# Substitutions in a minibinder against a LysM domain-containing protein

The target was a LysM domain-containing protein from Bacillales, and the sequence used may be only one domain of it. The site combined short helices and loops near its N-terminus with a long C-terminal helix that presented both hydrophobic and charged side chains.

Target sequence: MNHVVQPGENLWSIAARYGVSVQQIMRVNGITDPNRIYVGTVIQIPVGSSYSPSGPTQPSPTPPPTPGPGRNLERRVNSLEREVNQLGRRVERLEDRVRRIEGR

Starting 80-residue minibinder: SMLMRVVRRLFEEDLDAAMMAFARMGNELKDTVEAGRPLSKRERRMFTTLEVVYEYSVEEGLPENDQDYFRSVVEAVRAQ

The predicted pose of the binder on its target:
């Protein structure tokens, strides 16, 4: 499918929106420099091809194939998101303690 | 700052994962703002992190389109 690059987008935000990797987008478009994506550029998005663990053409009820680069990346991304959220909670708790000391 | 040190470490350890994670967070915040909903407590923590990510992107000279993306997230939330 085609996506027209909007103001304030980068290749990572487009990849995240469609649930694909940046490498997948770069491969199907012949992009070698991800920084050369400009507003108004039409890019092709490889949805449902290499991101899906089972794919739309998987007829048997076999387990999904072993994780590829996209699944490993998603696992690492999810781990980073959890770490950032936990850090944010720690900072919030520390700020609350400081306010109580200063307010009292 | 401690948060900047963590952000720098995440980018240094795995640029691809860091960029994807922060883009997912930024896209969520933009969607919430565009829907006219106030940020949840979790989303406000995400916003604090993305402000630091924007600062990092400028300090380290990340590509302009990446800096522009993070700036657009920060501006969208602040305009709410």
């Amino acid at each position: 499918m085609n996506h027209v690059v909007q103001p304030g987008e980068n290749l990572w935000s487009i990849a995240a929106r469609y649930g694909v990797s940046v490498q997948q987008i770069m491969r199907v478009n012949g992009i070698t420099d991800p920084n050369r994506i400009y507003v108004g550029t039409v890019i092709q998005i490889p949805v449902g091809s290499s991101y899906s663990p089972s794919g739309p053409t998987q007829p048997s009820p076999t387990p999904p194939p072993t994780p590829g680069p996209g699944r490993n990346l998603e696992r690492r991304v999810n781990s980073l998101e959890r770490e950032v959220n936990q850090l944010g909670r720690r900072v919030e708790r520390l700020e609350d303690r400081v306010r109580r000391i200063e307010g009292r | 700052s401690m948060l900047m040190r963590v952000v720098r470490r995440l980018f240094e350890e795995d640029l691809d994962a860091a960029m994807m994670a922060f883009a997912r967070m930024g896209n969520e915040l933009k969607d919430t703002v565009e829907a006219g909903r106030p940020l949840s407590k979790r989303e406000r923590r995400m916003f604090t992190t993305l402000e630091v990510v924007y600062e990092y992107s400028v300090e380290e000279g990340l590509p302009e389109n990446d800096q522009d993306y993070f700036r657009s997230v920060v501006e969208a939330v602040r305009a709410q």

All structures and outcomes described here were computed predictions, not laboratory measurements.

At the outset, the binder's second helix lay against target Trp12, Ser13, Ala16 and Val77. Its first and third helices met the long target helix, and its fourth reached the target loop around Asn10. Each round modified the current lead, initially the starting design, and was compared with it.

## Round 1: M19V and N65S

The predicted effect of M19V with N65S was strongly negative. Binder Met19 had rested against target Trp12, while binder Asn65 only grazed the target loops around Asn10 and Asn35. The variant could not be placed reliably on the target. A short, branched valine may have failed to reach the tryptophan ring, although the serine could also have contributed. Neither substitution was kept.

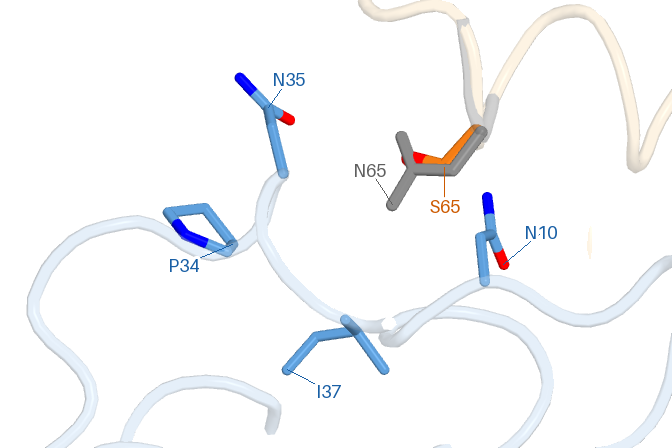
N65S is shown near target Asn10, Pro34, Asn35 and Ile37, with the variant laid onto the earlier design's pose, the old side chain gray, the new one orange and target residues blue. Throughout, dashed lines are the polar contacts of just the one model drawn; the text follows the consensus of the predictions, so the two can differ.

## Round 2: L10S and L15P

With L10S and L15P, predicted affinity was essentially unchanged. Binder Ser10 still touched target Leu80, as the leucine had, and binder Ala21 now met Leu80 too. Binder position 15 had no persistent target contact as either leucine or proline. A large hydrophobic side chain therefore seemed dispensable at position 10. The starting design remained the current lead.

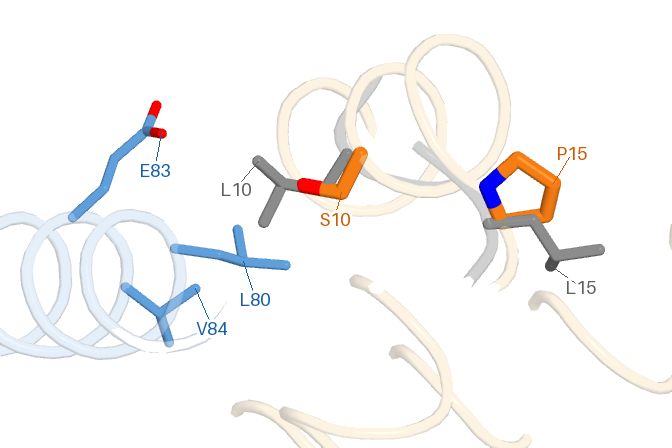
L10S and L15P are shown with target Leu80, Glu83 and Val84.

## Round 3: M20F and A21L

The variant carrying M20F and A21L scored above the current lead. Binder Met20 had contacted target Trp12, Ala16 and Val77. Phenylalanine gave up Trp12, kept the others and added target Ala15, Pro69 and Leu73, bridging the two parts of the site. Binder Leu21 settled against target Val77, Leu80 and Glu81, where alanine had made only glancing contact, while binder Met25 lost Glu81. Fuller coverage of this largely nonpolar surface probably explained the gain, and both substitutions were carried forward.

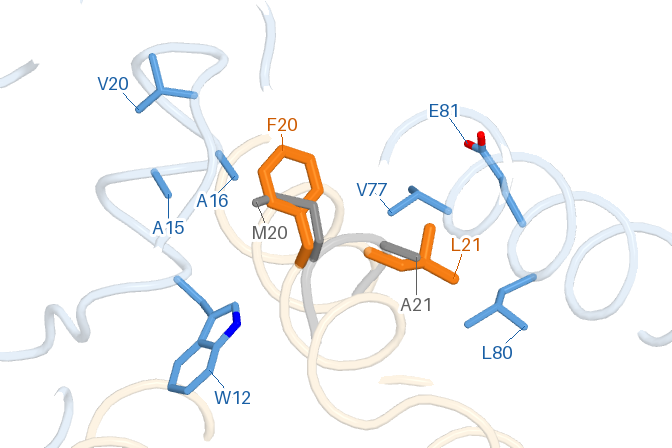
M20F and A21L are shown with target Trp12, Ala15, Ala16, Val77, Leu80 and Glu81.

## Round 4: E55R and D66I

Predicted affinity fell when E55R and D66I were introduced. Binder position 55 made no lasting target contact with either charge. Binder Asp66 had hydrogen-bonded to target Asn10, whereas isoleucine, whose side chain cannot form such a bond, leaned on target Trp12. New contacts from binder Leu15 to target Trp12, and from binder Asn65 to target Asn10 and Asn35, apparently did not compensate. The pair was discarded.

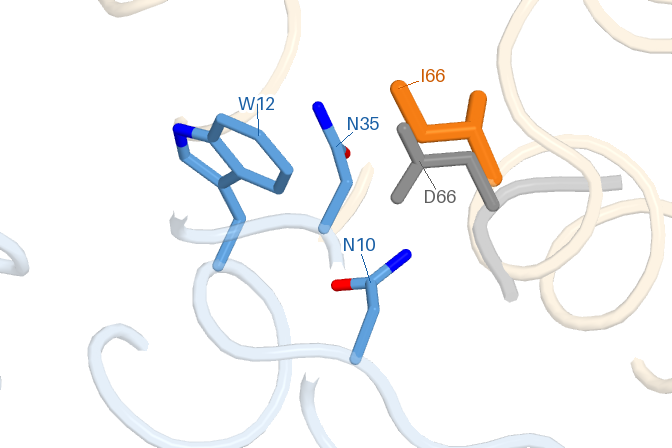
D66I is shown with target Asn10, Trp12 and Asn35.

## Round 5: L10A and F20M

L10A together with F20M scored about level with the current lead. Binder Ala10 maintained contact with target Leu80. Binder Met20 regained target Trp12 but relinquished Ala15, Pro69 and Leu73. Binder Asp16 lost its hydrogen bonds to target Trp12 and Gln23, and binder Arg24 switched its salt bridge from target Glu81 to Glu74. Phenylalanine was thus replaceable in this setting, with binder Leu21 still present. The current lead was retained.

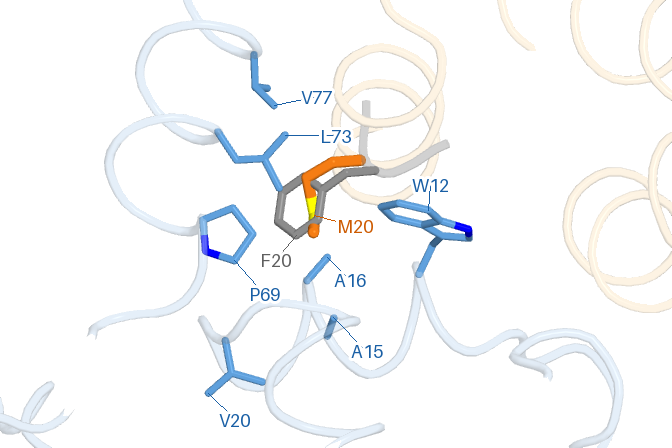
F20M is shown with target Trp12, Ala15, Ala16, Pro69, Leu73 and Val77.

## Round 6: A17R and F20Q

For A17R with F20Q, the predicted effect was negative. Binder Ala17 had sat against target Arg76 and Val77, but arginine only brushed target Glu83. Binder Gln20 lost the phenylalanine's contacts and scarcely reached target Trp12. The binder shifted, breaking the salt bridges from its Arg9 to target Glu83 and from its Asp14 to target Arg76. A bulky cation beside Arg76 and a polar amide on a nonpolar patch were both plausible causes. Neither was adopted.

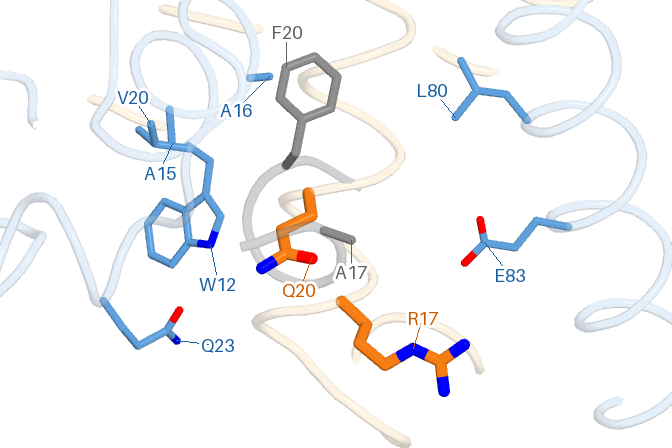
F20Q and A17R are shown with target Trp12, Ala15, Ala16, Leu80 and Glu83.

## Round 7: D16L and F20L

D16L and F20L gave a much lower predicted affinity. Binder Asp16 had hydrogen-bonded to target Trp12 and Gln23 and paired with target Arg76, interactions that a leucine side chain cannot supply. The variant had no dependable binding pose, so the contacts of binder Leu20 could not be judged. Because position 20 had accepted methionine, loss of the aspartate seemed the likelier cause, though it was not tested alone. The variant was set aside.

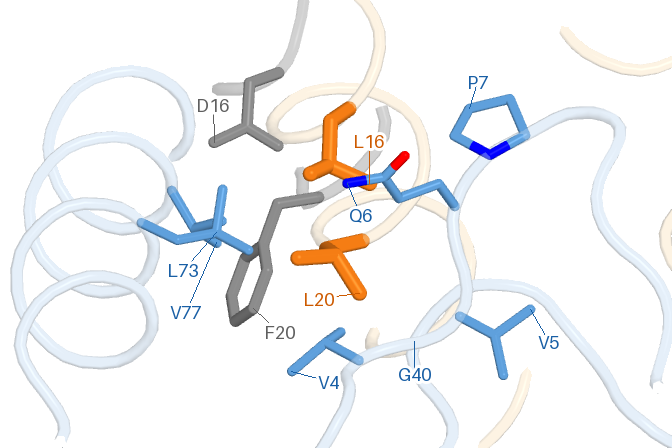
F20L and D16L are shown with target Val4, Val5, Gln6, Pro7, Leu73 and Val77.

## Round 8: D14E and L21R

Combining D14E with L21R made predicted affinity fall sharply. Binder Asp14 had formed a salt bridge with target Arg76, but glutamate found no stable partner despite having the same charge. Binder Arg21 left the leucine's place on target Val77, Leu80 and Glu81 and merely grazed target Leu87. The binder moved, and its first helix lost contacts with target Leu80, Glu83 and Leu87. A charge on the hydrophobic strip may have displaced it, perhaps aided by the longer acid at position 14. Both substitutions were dropped.

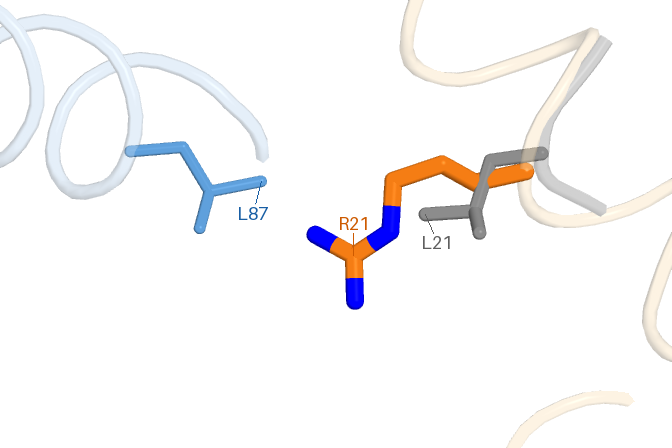
L21R is shown near target Leu87, with the old binder laid onto the new pose.

## Round 9: R9Y and A17W

The design with R9Y and A17W scored far below the current lead. Binder Tyr9 offered nothing in place of the arginine's salt bridge to target Glu83. Binder Trp17 kept the alanine's contacts with target Arg76 and Val77 and added Leu73. However, binder Asp14 lost target Arg76, Asp16 lost its hydrogen bond to target Trp12, and Leu10 lost target Leu80. The large indole may have crowded out its neighbours, compounding the loss of the charge pair. The current lead stood.

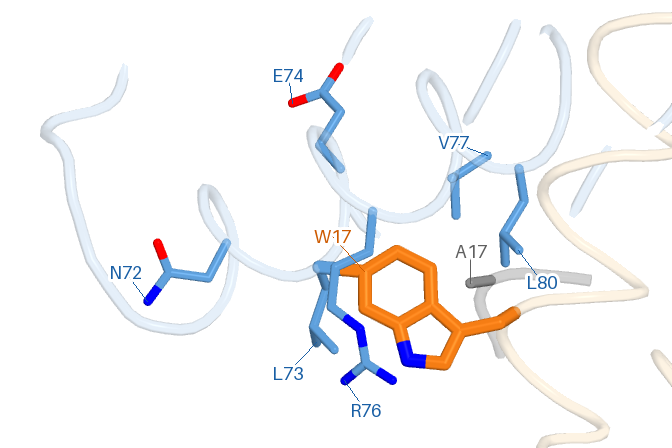
A17W is shown with target Leu73, Arg76, Val77 and Leu80.

## Round 10: R45Y and T49S

Predicted affinity was lower with R45Y and T49S. Binder Arg45 had lain against target Gly88 and formed a salt bridge with target Glu92. Tyrosine touched both residues but could not pair charges. Binder position 49 stayed only marginally in contact with target Val84, making the missing positive charge the more likely explanation. These substitutions were not retained.

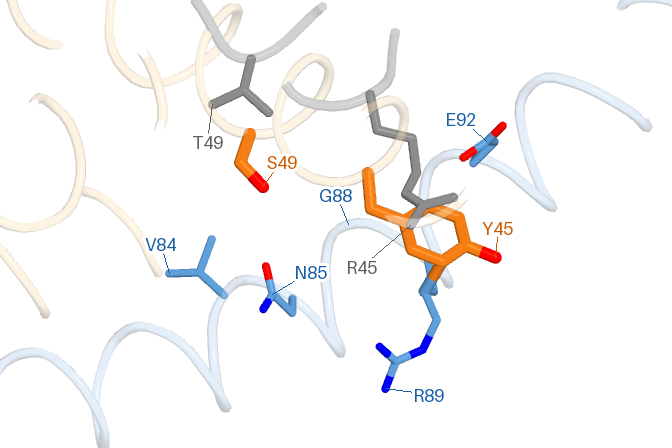
R45Y and T49S are shown with target Val84, Gly88, Arg89 and Glu92.

## Round 11: T48R and Y69F

The predicted effect of T48R with Y69F was positive. Binder Thr48 had no consistent target contact, whereas arginine just reached target Glu92 and Glu95. Binder Phe69 occupied the tyrosine's place against target Gly8, Asn10 and Ser13, suggesting that the hydroxyl was unnecessary. Binder Asn27 gained contact with target Arg17 and binder Asn65 with target Asn10, while binder Asp16 lost its hydrogen bond to target Gln23. Attraction to the glutamates may have helped, but the contacts did not clearly explain the gain. This variant became the current lead.

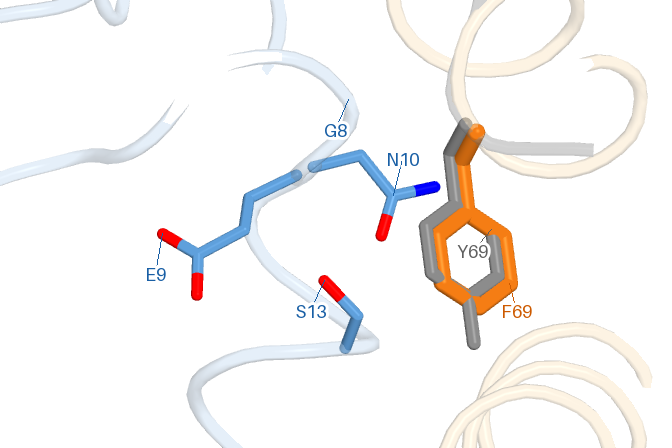
Y69F is shown with target Gly8, Glu9, Asn10 and Ser13.

## Round 12: F20M and R45H

Predicted affinity fell steeply with F20M and R45H. Binder Met20 picked up target Trp12 but lost Pro69 and Leu73. Binder His45, shorter than arginine and mostly uncharged, lost the salt bridge to target Glu92 and hardly met target Gly88. Binder Met2 and Leu3 also came away from target Leu87. Since F20M had been tolerated in round 5, suspicion fell mainly on the histidine. The pair was not carried forward.

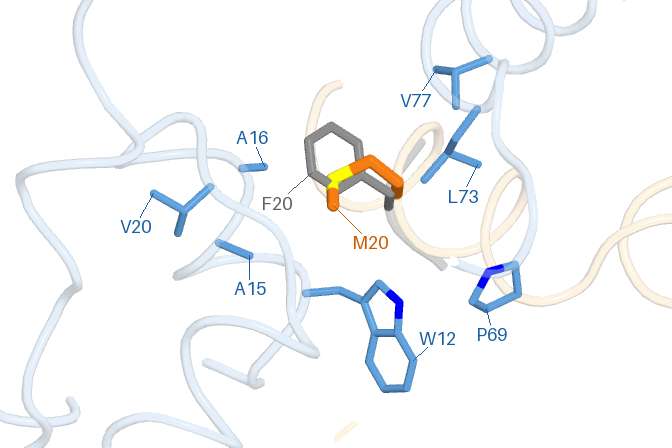
F20M is shown with target Trp12, Ala15, Ala16, Pro69, Leu73 and Val77.

## Round 13: R45H and D66I

R45H paired with D66I had a large negative predicted effect. Binder His45 touched target Gly88 and hydrogen-bonded to the backbone of target Asn85, but formed no salt bridge with Glu92. Binder Ile66 again traded the hydrogen bond to target Asn10 for contact with target Trp12, and binder Met2 and Leu3 again lost target Leu87. Every replacement of binder Arg45 had now accompanied a decline, consistent with a role in anchoring this end of the interface. The current lead was unchanged.

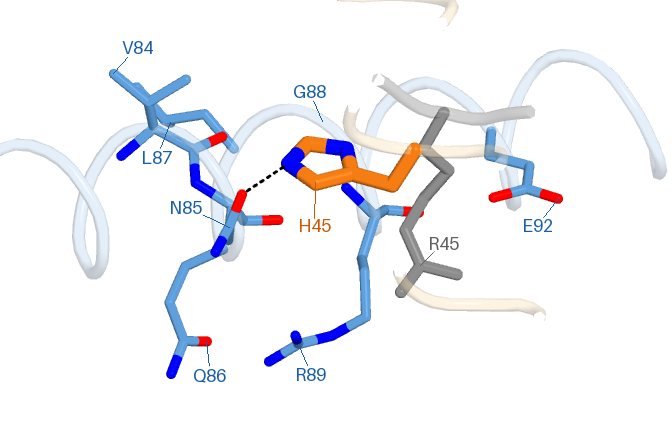
R45H is shown with target Asn85, Leu87, Gly88, Arg89 and Glu92.

## Round 14: L21A and E64P

The L21A and E64P variant scored below the current lead. Binder Ala21 only skimmed target Val77, Leu80 and Glu81, which leucine had covered. Binder Phe22 and Met25 gained contact with target Leu80 and Glu81, respectively, but binder Phe20 lost target Leu73. Binder position 64 had no sustained target contact before or after. Reduced hydrophobic packing was the simplest explanation, although proline might have disturbed the binder's fourth helix. Neither substitution was kept.

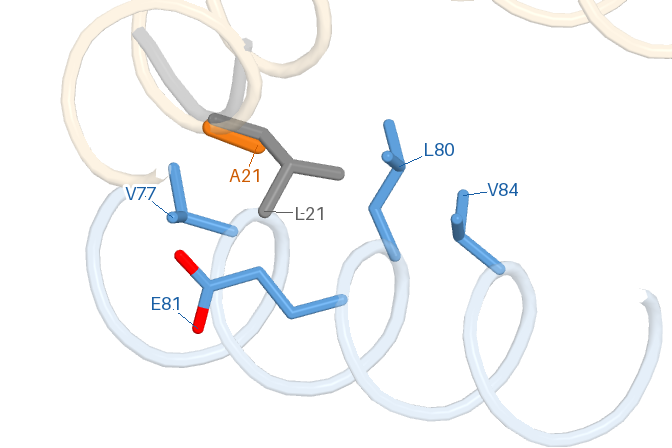
L21A is shown with target Val77, Leu80, Glu81 and Val84.

## Round 15: F20M and L21A

Applying F20M and L21A, which reversed round 3, lowered predicted affinity. Binder Met20 regained target Trp12 at the expense of Ala15, Pro69 and Leu73, and binder Ala21 again fell short of the long target helix. Read alongside rounds 5 and 14, this suggested that Leu21 mattered more than Phe20, although neither had been changed alone. Both stayed in the current lead.

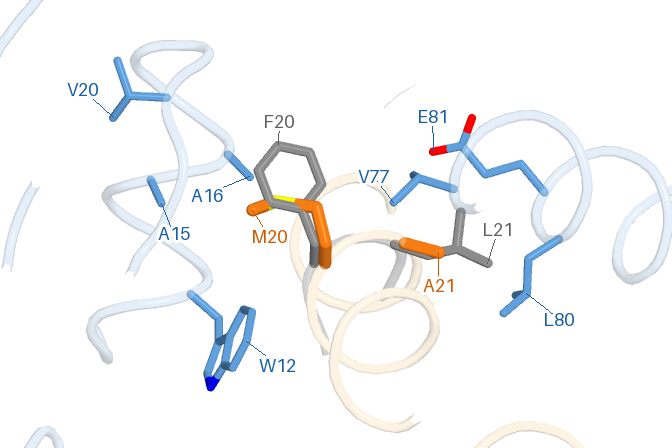
F20M and L21A are shown with target Trp12, Ala15, Ala16, Val77, Leu80 and Glu81.

## Round 16: E13R and D66N

Predicted affinity rose with E13R and D66N. Binder Glu13 had lacked a regular target partner, whereas arginine formed a salt bridge with target Glu83. Binder Asn66 preserved the hydrogen bond to target Asn10, suggesting that this position needed polarity rather than charge. Binder Asp16 recovered its hydrogen bond to target Gln23, and binder Asp14 lost some packing against target Arg76 but kept the salt bridge. The new charge pair was a plausible source of the gain, though it was not isolated. Both substitutions were carried forward.

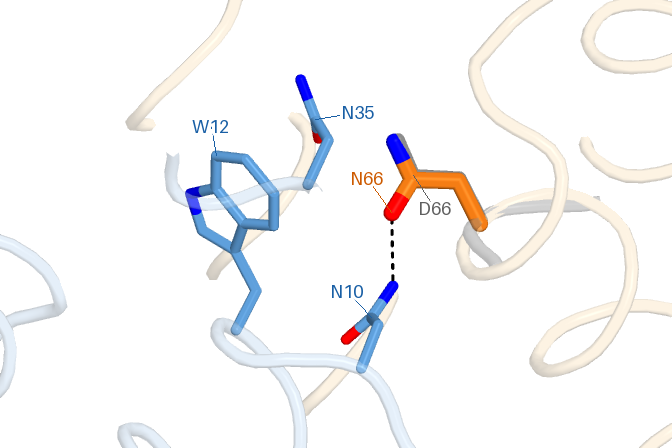
D66N is shown with target Asn10, Trp12 and Asn35.

## Final design

The best design came from round 16 and carried E13R, M20F, A21L, T48R, D66N and Y69F. It scored far above the starting design, and its interface was predicted with confidence.

Final sequence: SMLMRVVRRLFERDLDAAMFLFARMGNELKDTVEAGRPLSKRERRMFRTLEVVYEYSVEEGLPENNQDFFRSVVEAVRAQ

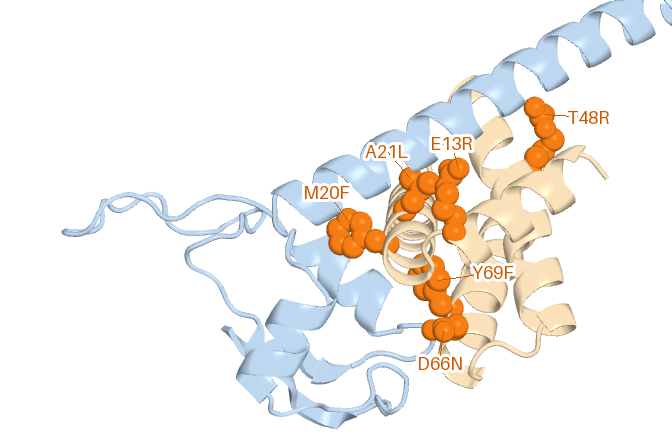
The final complex is shown with the target pale blue, the binder pale orange and the side chains that differ from the start as orange spheres.

## What the predictions favored at this site

The predictions favored a hydrophobic center on the binder's second helix. Binder Leu21 covered target Val77 and Leu80, Phe20 spanned target Ala16 and Leu73, and Met19 lay on target Trp12. Methionine could substitute at binder position 20 in one setting, and position 17 fared best as a small alanine.

Complementary charges surrounded this center. In the final model, binder Asp14 and Asp16 paired with target Arg76, and binder Arg9 and Arg13 with target Glu83. Binder Lys41 and Arg45 paired with target Glu92, and binder Arg48 with target Glu95. At the other end, the predictions favored a hydrogen-bonding side chain at binder position 66 for target Asn10, with an aromatic ring nearby at position 69. Binder position 10 tolerated small residues.

The substitutions to avoid, each inferred from paired changes, were bulky residues at binder position 17, glutamine at 20, alanine or arginine at 21, and isoleucine at 66. The predictions also disfavored variants that shortened binder Met19, lengthened Asp14 or removed the charge of Arg9, Asp16 or Arg45.